Design review of an antibody Fv against a bacterial DUF2442 domain-containing protein

The binder covers a target surface made of short helices, strands and their connecting loops, where aromatic and aliphatic side chains lie beside glutamates. The structures and effects described here come from a structural model and are likely but unverified predictions.

Target sequence: MTKAVAATANDDFSLDLKFDDGSVRRFYMTPYLEHGIFTELKDINFFKKVKVAFGTVQWPNEQNISPETLYLESVVISESSFA

Starting Fv: VH: QVQLVQSGAEVKKPGSSVKVSCKASGGTFRGYRIGWVRQAPGQGLEWVGSVMQLYGATNYARKFQGRVTITADKSSNIAYMELTSLRFEDTAVYYCARVGPPRPRQKSLDPPHYFDVWGQGTTVTVSS VL: QSALTQPPSASGSPGQSVTISCTGTYNDVEYKIRVSWYQQHAGKVPKLMIFEDSNRASGVPDRFSGSKSGNTASLTVSGLQAEDEADYYCSSLGRSLISIVFGGGTKLTVL

Numbering runs sequentially along each chain. Binder residues are marked VH or VL, and the others belong to the target. Each variant is built on and compared with the reference, the best design so far, which is initially the starting Fv.

The predicted effect of VH p.Lys107Asn is that binding gets much weaker. In CDR-H3, the lysine packs against target Ile37 and Glu62, forms a salt bridge with Glu62 and pairs its backbone with Asn64. The variant has no reliable pose, plausibly because the short, neutral asparagine offers neither the reach nor the charge.

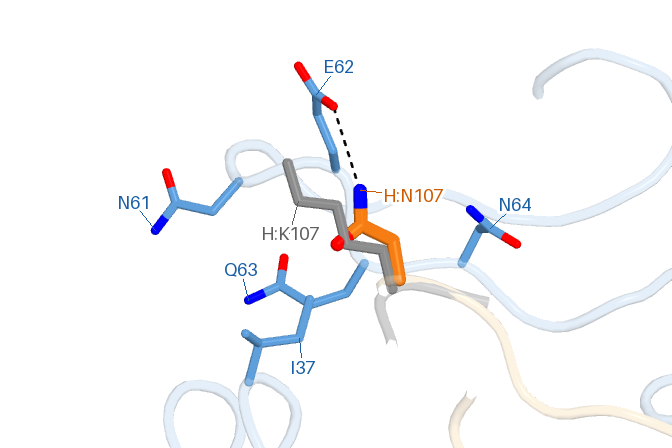
VH p.Lys107Asn near target Ile37, Glu62 and Asn64, with the old side chain gray, the new one orange and target residues blue. Here and below, any dashes link polar atoms that lie close in one sampled model; the description keeps to bonds found in a majority of the models.

With VH p.Pro111Ile + VL p.Leu97Phe introduced, predicted affinity rises. VH Pro111 lies against target Glu68, whereas isoleucine packs on Thr69 and Glu73 and makes a backbone hydrogen bond to Thr69. Removing the proline ring frees a backbone NH, which may help CDR-H3 settle. In CDR-L3, a glancing contact with target Leu72 becomes one with Thr2. Elsewhere, VH Arg33 and Asn59 gain hydrogen bonds to the target Leu72 backbone and VH Ala57 meets Glu73, while some packing on Pro31 and His35 is lost. Neither replacement can be credited alone, and both enter the reference.

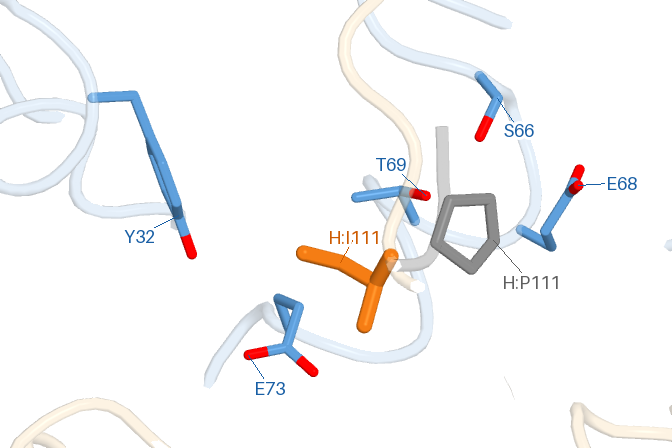
VH p.Pro111Ile near target Glu68, Thr69 and Glu73.

Under VH p.Leu54Phe + p.Ile111Val, modelled affinity moves downward. In CDR-H2, VH Leu54 just brushes target Pro31, and phenylalanine finds no lasting contact. Valine keeps the isoleucine's contacts and adds target Tyr32, but VH Asn59 loses its packing on Leu72 and VL Ile98 its packing on Tyr71. Those losses may explain the decline, though either replacement could be responsible.

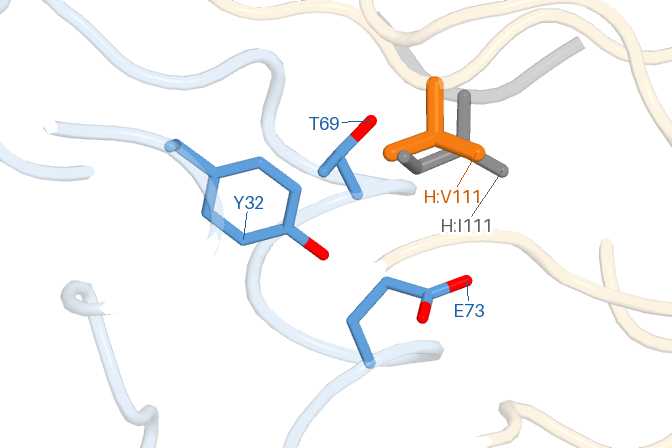
VH p.Ile111Val near target Tyr32, Thr69 and Glu73.

When introduced into the reference, VH p.Met52Tyr is predicted to impair binding. This CDR-H2 methionine packs on target Glu73. Tyrosine does too and adds a hydrogen bond to Tyr32, while VL Phe97 reaches target Met1. However, VH Arg33 loses its hydrogen bond to the target Leu72 backbone, so the rigid ring may disturb its neighbours more than it contributes.

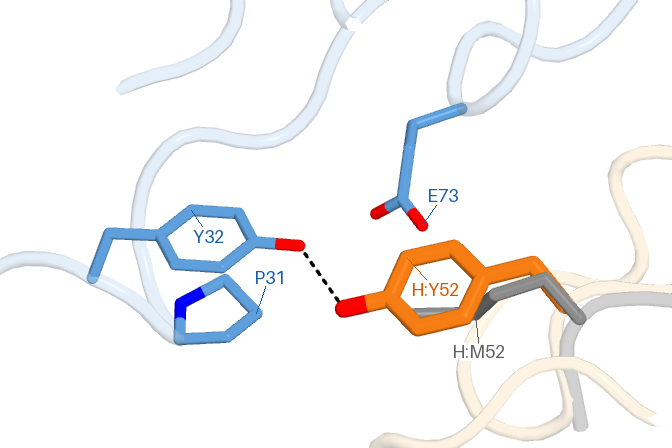
VH p.Met52Tyr near target Pro31, Tyr32 and Glu73.

Modelling VH p.Tyr55Trp suggests much poorer binding. The CDR-H2 tyrosine rests on target Tyr28 and Pro31, and with tryptophan the complex has no dependable pose. The larger double ring may not fit against this patch.

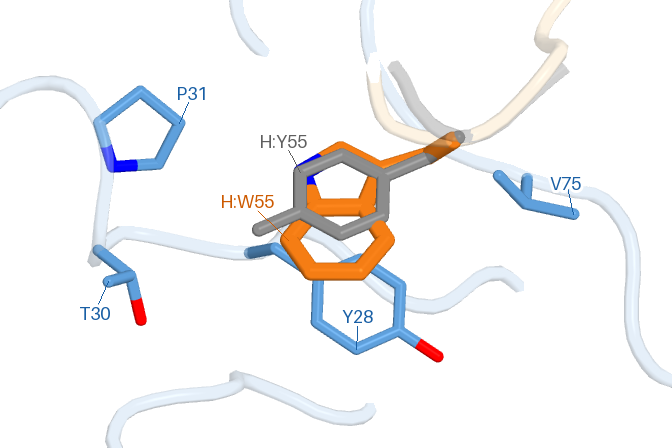
VH p.Tyr55Trp near target Tyr28, Thr30 and Pro31.

For the VH p.Met52Arg + p.Ser108Asp variant, computed affinity declines. Arginine exchanges the methionine's packing on target Glu73 for a salt bridge, and aspartate keeps the serine's hydrogen bond to Asn64. VH Asp110 and Ile111 also gain packing on target Ser66 and Tyr32, respectively. The contacts do not explain the decline, although partly burying new charges can cost more than their bonds repay.

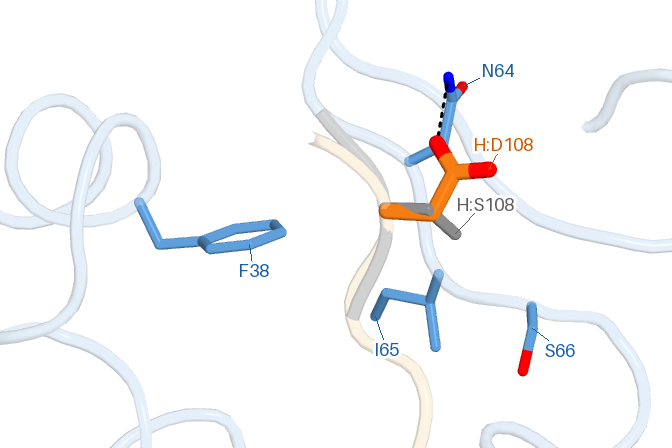
VH p.Ser108Asp near target Phe38, Asn64 and Ser66.

The predicted effect of VH p.Leu109His + VL p.Leu93Val is that binding gets far weaker. VH Leu109, in CDR-H3, sits in a hydrophobic pocket of target Phe27, Tyr32, Phe38 and Ile65, with its backbone hydrogen-bonded to those of Asn64 and Ser66. VL Leu93, in CDR-L3, packs on target Glu68. No convincing pose emerges. A polar histidine seems ill suited to the pocket, but the shorter valine may share the blame.

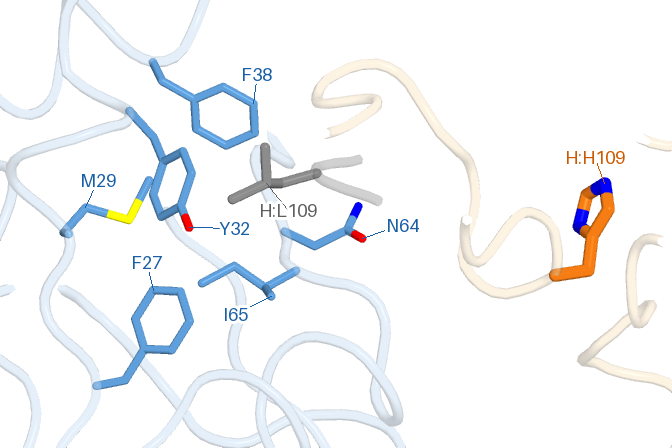
VH p.Leu109His, laid onto the reference pose, near target Phe27, Tyr32, Phe38 and Ile65.

With VH p.Asn59Phe + p.Ser108Ile introduced, predicted affinity falls steeply. The CDR-H2 asparagine packs on target Leu72 and hydrogen-bonds to its backbone, while the CDR-H3 serine bonds to Asn64. Both new side chains are bulkier and unable to form such bonds, which may be why the model cannot place the variant with confidence. Their separate effects are unknown.

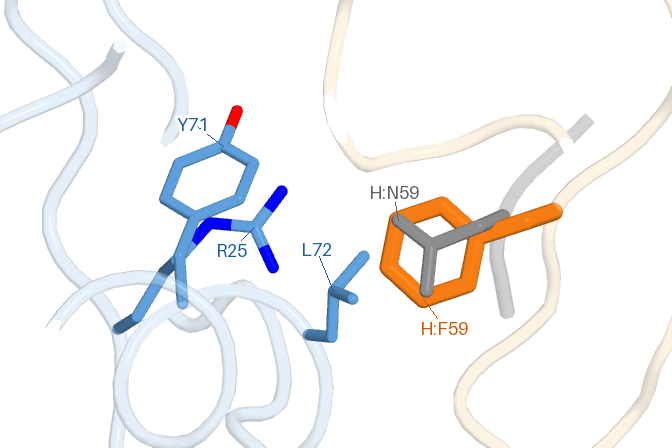
VH p.Asn59Phe near target Arg25, Tyr71 and Leu72.

Under VH p.Arg33Gly + p.Ala57Tyr, modelled affinity moves sharply downward. VH Arg33, in CDR-H1, packs on target Leu72, hydrogen-bonds to its backbone and forms a salt bridge with Glu73. VH Ala57, in CDR-H2, fits against target Glu73 and Val75. Glycine removes the arginine side chain altogether and tyrosine may crowd the alanine's site; either could explain the lack of a reliable pose.

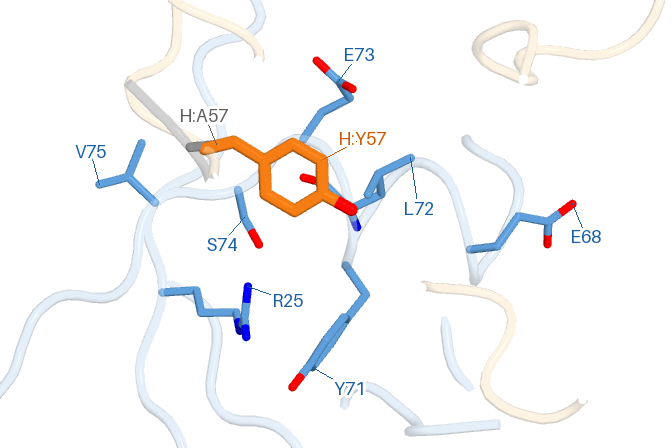
VH p.Ala57Tyr, laid onto the reference pose, near target Leu72, Glu73 and Val75.

When introduced together, VH p.Leu109Phe + VL p.Phe97Ile are predicted to impair binding severely. The model settles on no pose. Since VL Phe97 only grazes target Thr2, suspicion falls on VH position 109, where a flat ring may fit the pocket less well than a branched leucine. The pairing leaves this unproven.

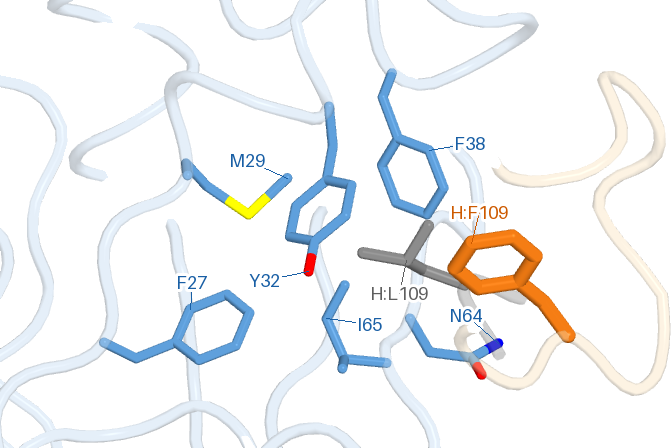
VH p.Leu109Phe near target Phe27, Tyr32, Phe38 and Ile65.

Modelling VH p.Arg33Val suggests far poorer binding, with no trustworthy pose. Valine can supply neither the salt bridge to target Glu73 nor the side-chain hydrogen bond to the Leu72 backbone. Here the arginine is replaced alone, which supports the inference that its length and charge matter.

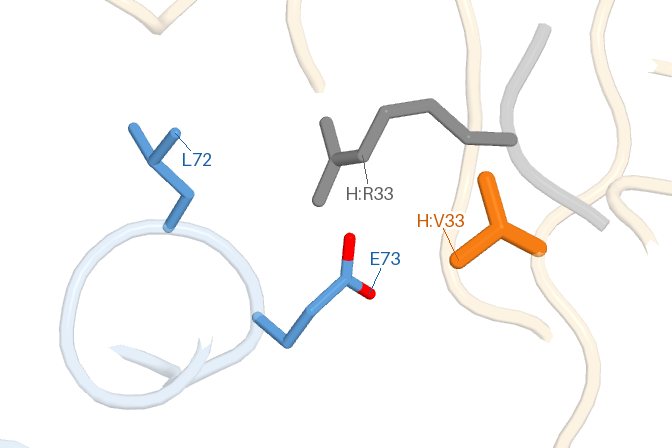
VH p.Arg33Val near target Leu72 and Glu73.

For the VH p.Leu109Val variant, computed affinity declines steeply, and the pose is uncertain. Valine is hydrophobic but shorter and branched next to the backbone, so it probably cannot reach as far toward target Phe27, Tyr32, Phe38 and Ile65. Hydrophobicity alone appears insufficient.

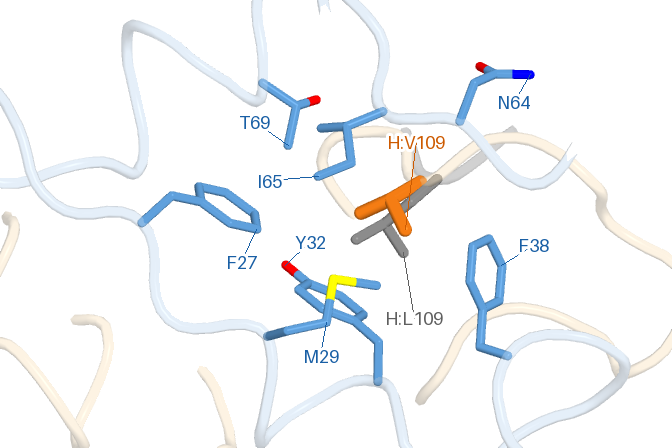
VH p.Leu109Val near target Phe27, Tyr32, Phe38 and Ile65.

The expected effect of VH p.Asp116Gly + VL p.Ile98Arg is that binding stays about the same. VH position 116, in CDR-H3, has no steady target contact with either residue. In CDR-L3, isoleucine packs on target Tyr71 and Leu72; arginine gives up Leu72 but keeps Tyr71, hydrogen-bonds to it and forms a salt bridge with Asp21. VH Leu54, VH His113 and VL Phe97 add packing on target Pro31, Glu68 and Met1, respectively. Gains and costs may cancel, and the reference is unchanged.

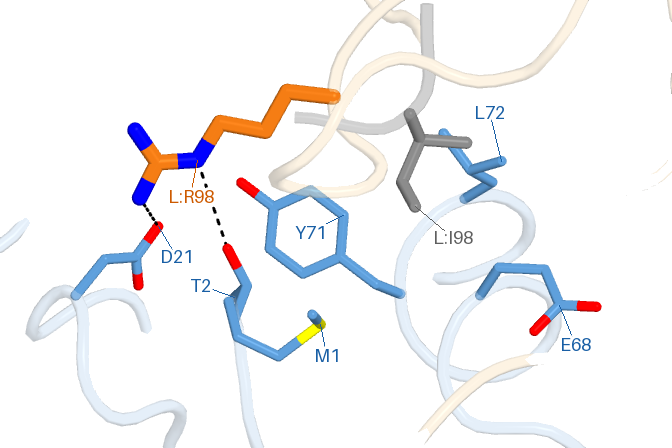
VL p.Ile98Arg near target Asp21, Tyr71 and Leu72.

With VH p.Leu109Trp introduced, predicted affinity falls sharply. No credible pose replaces the leucine's fit among target Phe27, Tyr32, Phe38 and Ile65. Tryptophan is probably too large and may disrupt the adjacent backbone pairing. Together with the histidine, phenylalanine and valine results, this suggests a pocket selective for both size and shape.

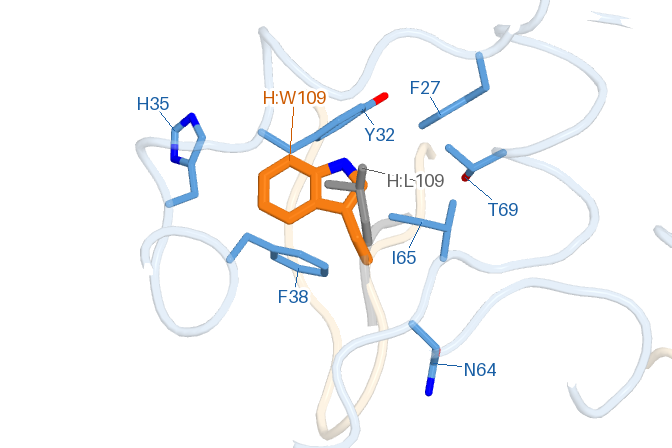
VH p.Leu109Trp near target Phe27, Tyr32, Phe38 and Ile65.

Under VH p.Tyr55Leu, modelled affinity barely moves. Leucine keeps the packing on target Tyr28 and Pro31, but the binder shifts. VH Arg30 gains a salt bridge with target Glu34, and VH Gly31 and Tyr32 engage His35. In exchange, VH Arg33 and Asn59 lose their bonds to the target Leu72 backbone, and VH Ala57 leaves Glu73. The site seems not to require a ring, and to tolerate less bulk better than more. The reference keeps tyrosine.

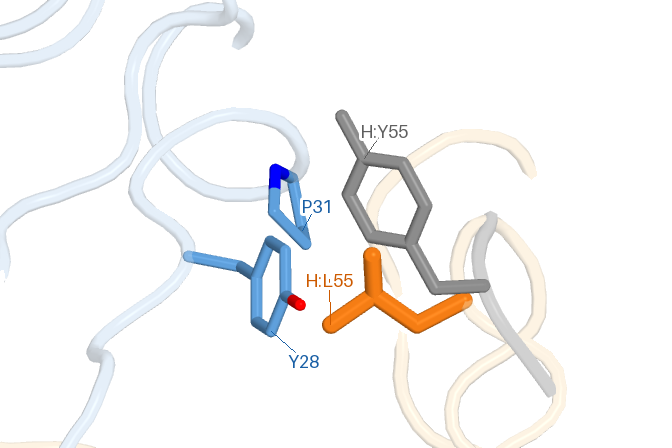
VH p.Tyr55Leu near target Tyr28 and Pro31, with the reference binder laid onto the new pose.

When introduced into the reference, VL p.Gly94Asp is predicted to improve binding. Neither glycine nor aspartate at this CDR-L3 position makes a steady contact with the target, so direct contacts do not explain the gain. Aspartate restricts the backbone more than glycine and might steady the loop, but that is conjecture. The replacement is carried forward.

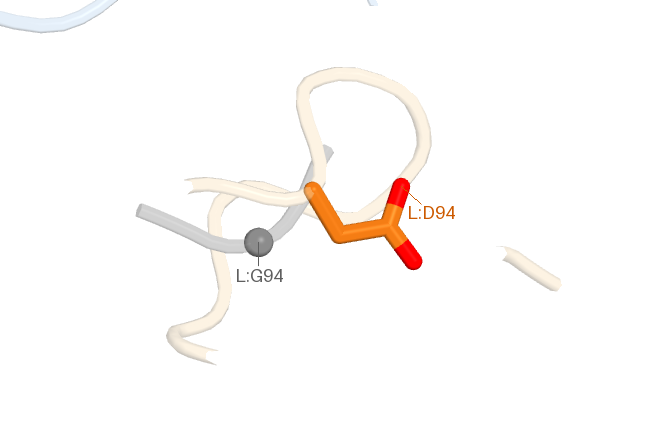
VL p.Gly94Asp, with no target residue close enough to be drawn.

The best design therefore combines VH p.Pro111Ile with VL p.Gly94Asp + p.Leu97Phe. It is predicted to bind far better than the starting Fv, although the model has only moderate confidence in its interface.

Final Fv: VH: QVQLVQSGAEVKKPGSSVKVSCKASGGTFRGYRIGWVRQAPGQGLEWVGSVMQLYGATNYARKFQGRVTITADKSSNIAYMELTSLRFEDTAVYYCARVGPPRPRQKSLDIPHYFDVWGQGTTVTVSS VL: QSALTQPPSASGSPGQSVTISCTGTYNDVEYKIRVSWYQQHAGKVPKLMIFEDSNRASGVPDRFSGSKSGNTASLTVSGLQAEDEADYYCSSLDRSFISIVFGGGTKLTVL

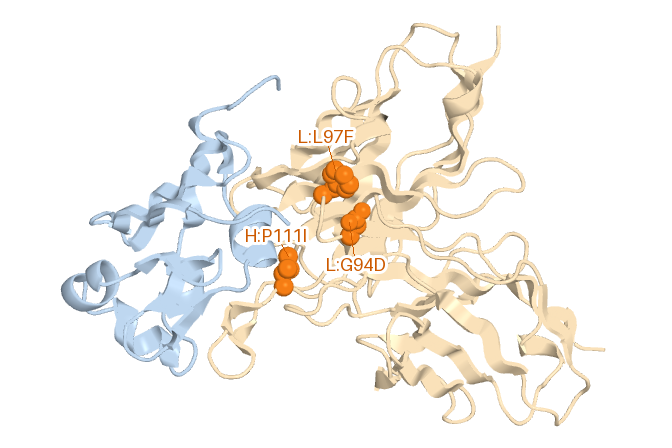
The whole final complex, with the target pale blue, the binder pale orange and side chains that differ from the start as orange spheres.

The predictions favor a binder that pairs its CDR-H3 backbone with target Asn64 and Ser66 and places leucine, at VH 109, in the pocket of Tyr32, Phe38 and Ile65. They also favor long, positively charged side chains at two glutamates: VH Lys107 at target Glu62, and VH Arg33 at Glu73, where it also holds the Leu72 backbone. These positions, and the ring size at VH 55 over target Tyr28 and Pro31, leave little room for error, although leucine can stand in for that tyrosine.

Around this core, the favored design has flexible methionine at VH 52 and isoleucine at VH 111 against target Glu73, and aspartate at VL 94. It meets target Glu68 with VL Arg34, VL Arg95 and VH His113, none of them tested by replacement, while VH Asp110 brings a like charge close by. Small VH Ala57 and polar VH Asn59 and Ser108 are sensible to retain, though the evidence comes only from paired replacements. The predictions argue against resizing VH Leu109, putting short neutral residues at VH 33 or 107, using tyrosine at VH 52 or tryptophan at VH 55, and assuming that an extra hydrogen bond or salt bridge makes a better design.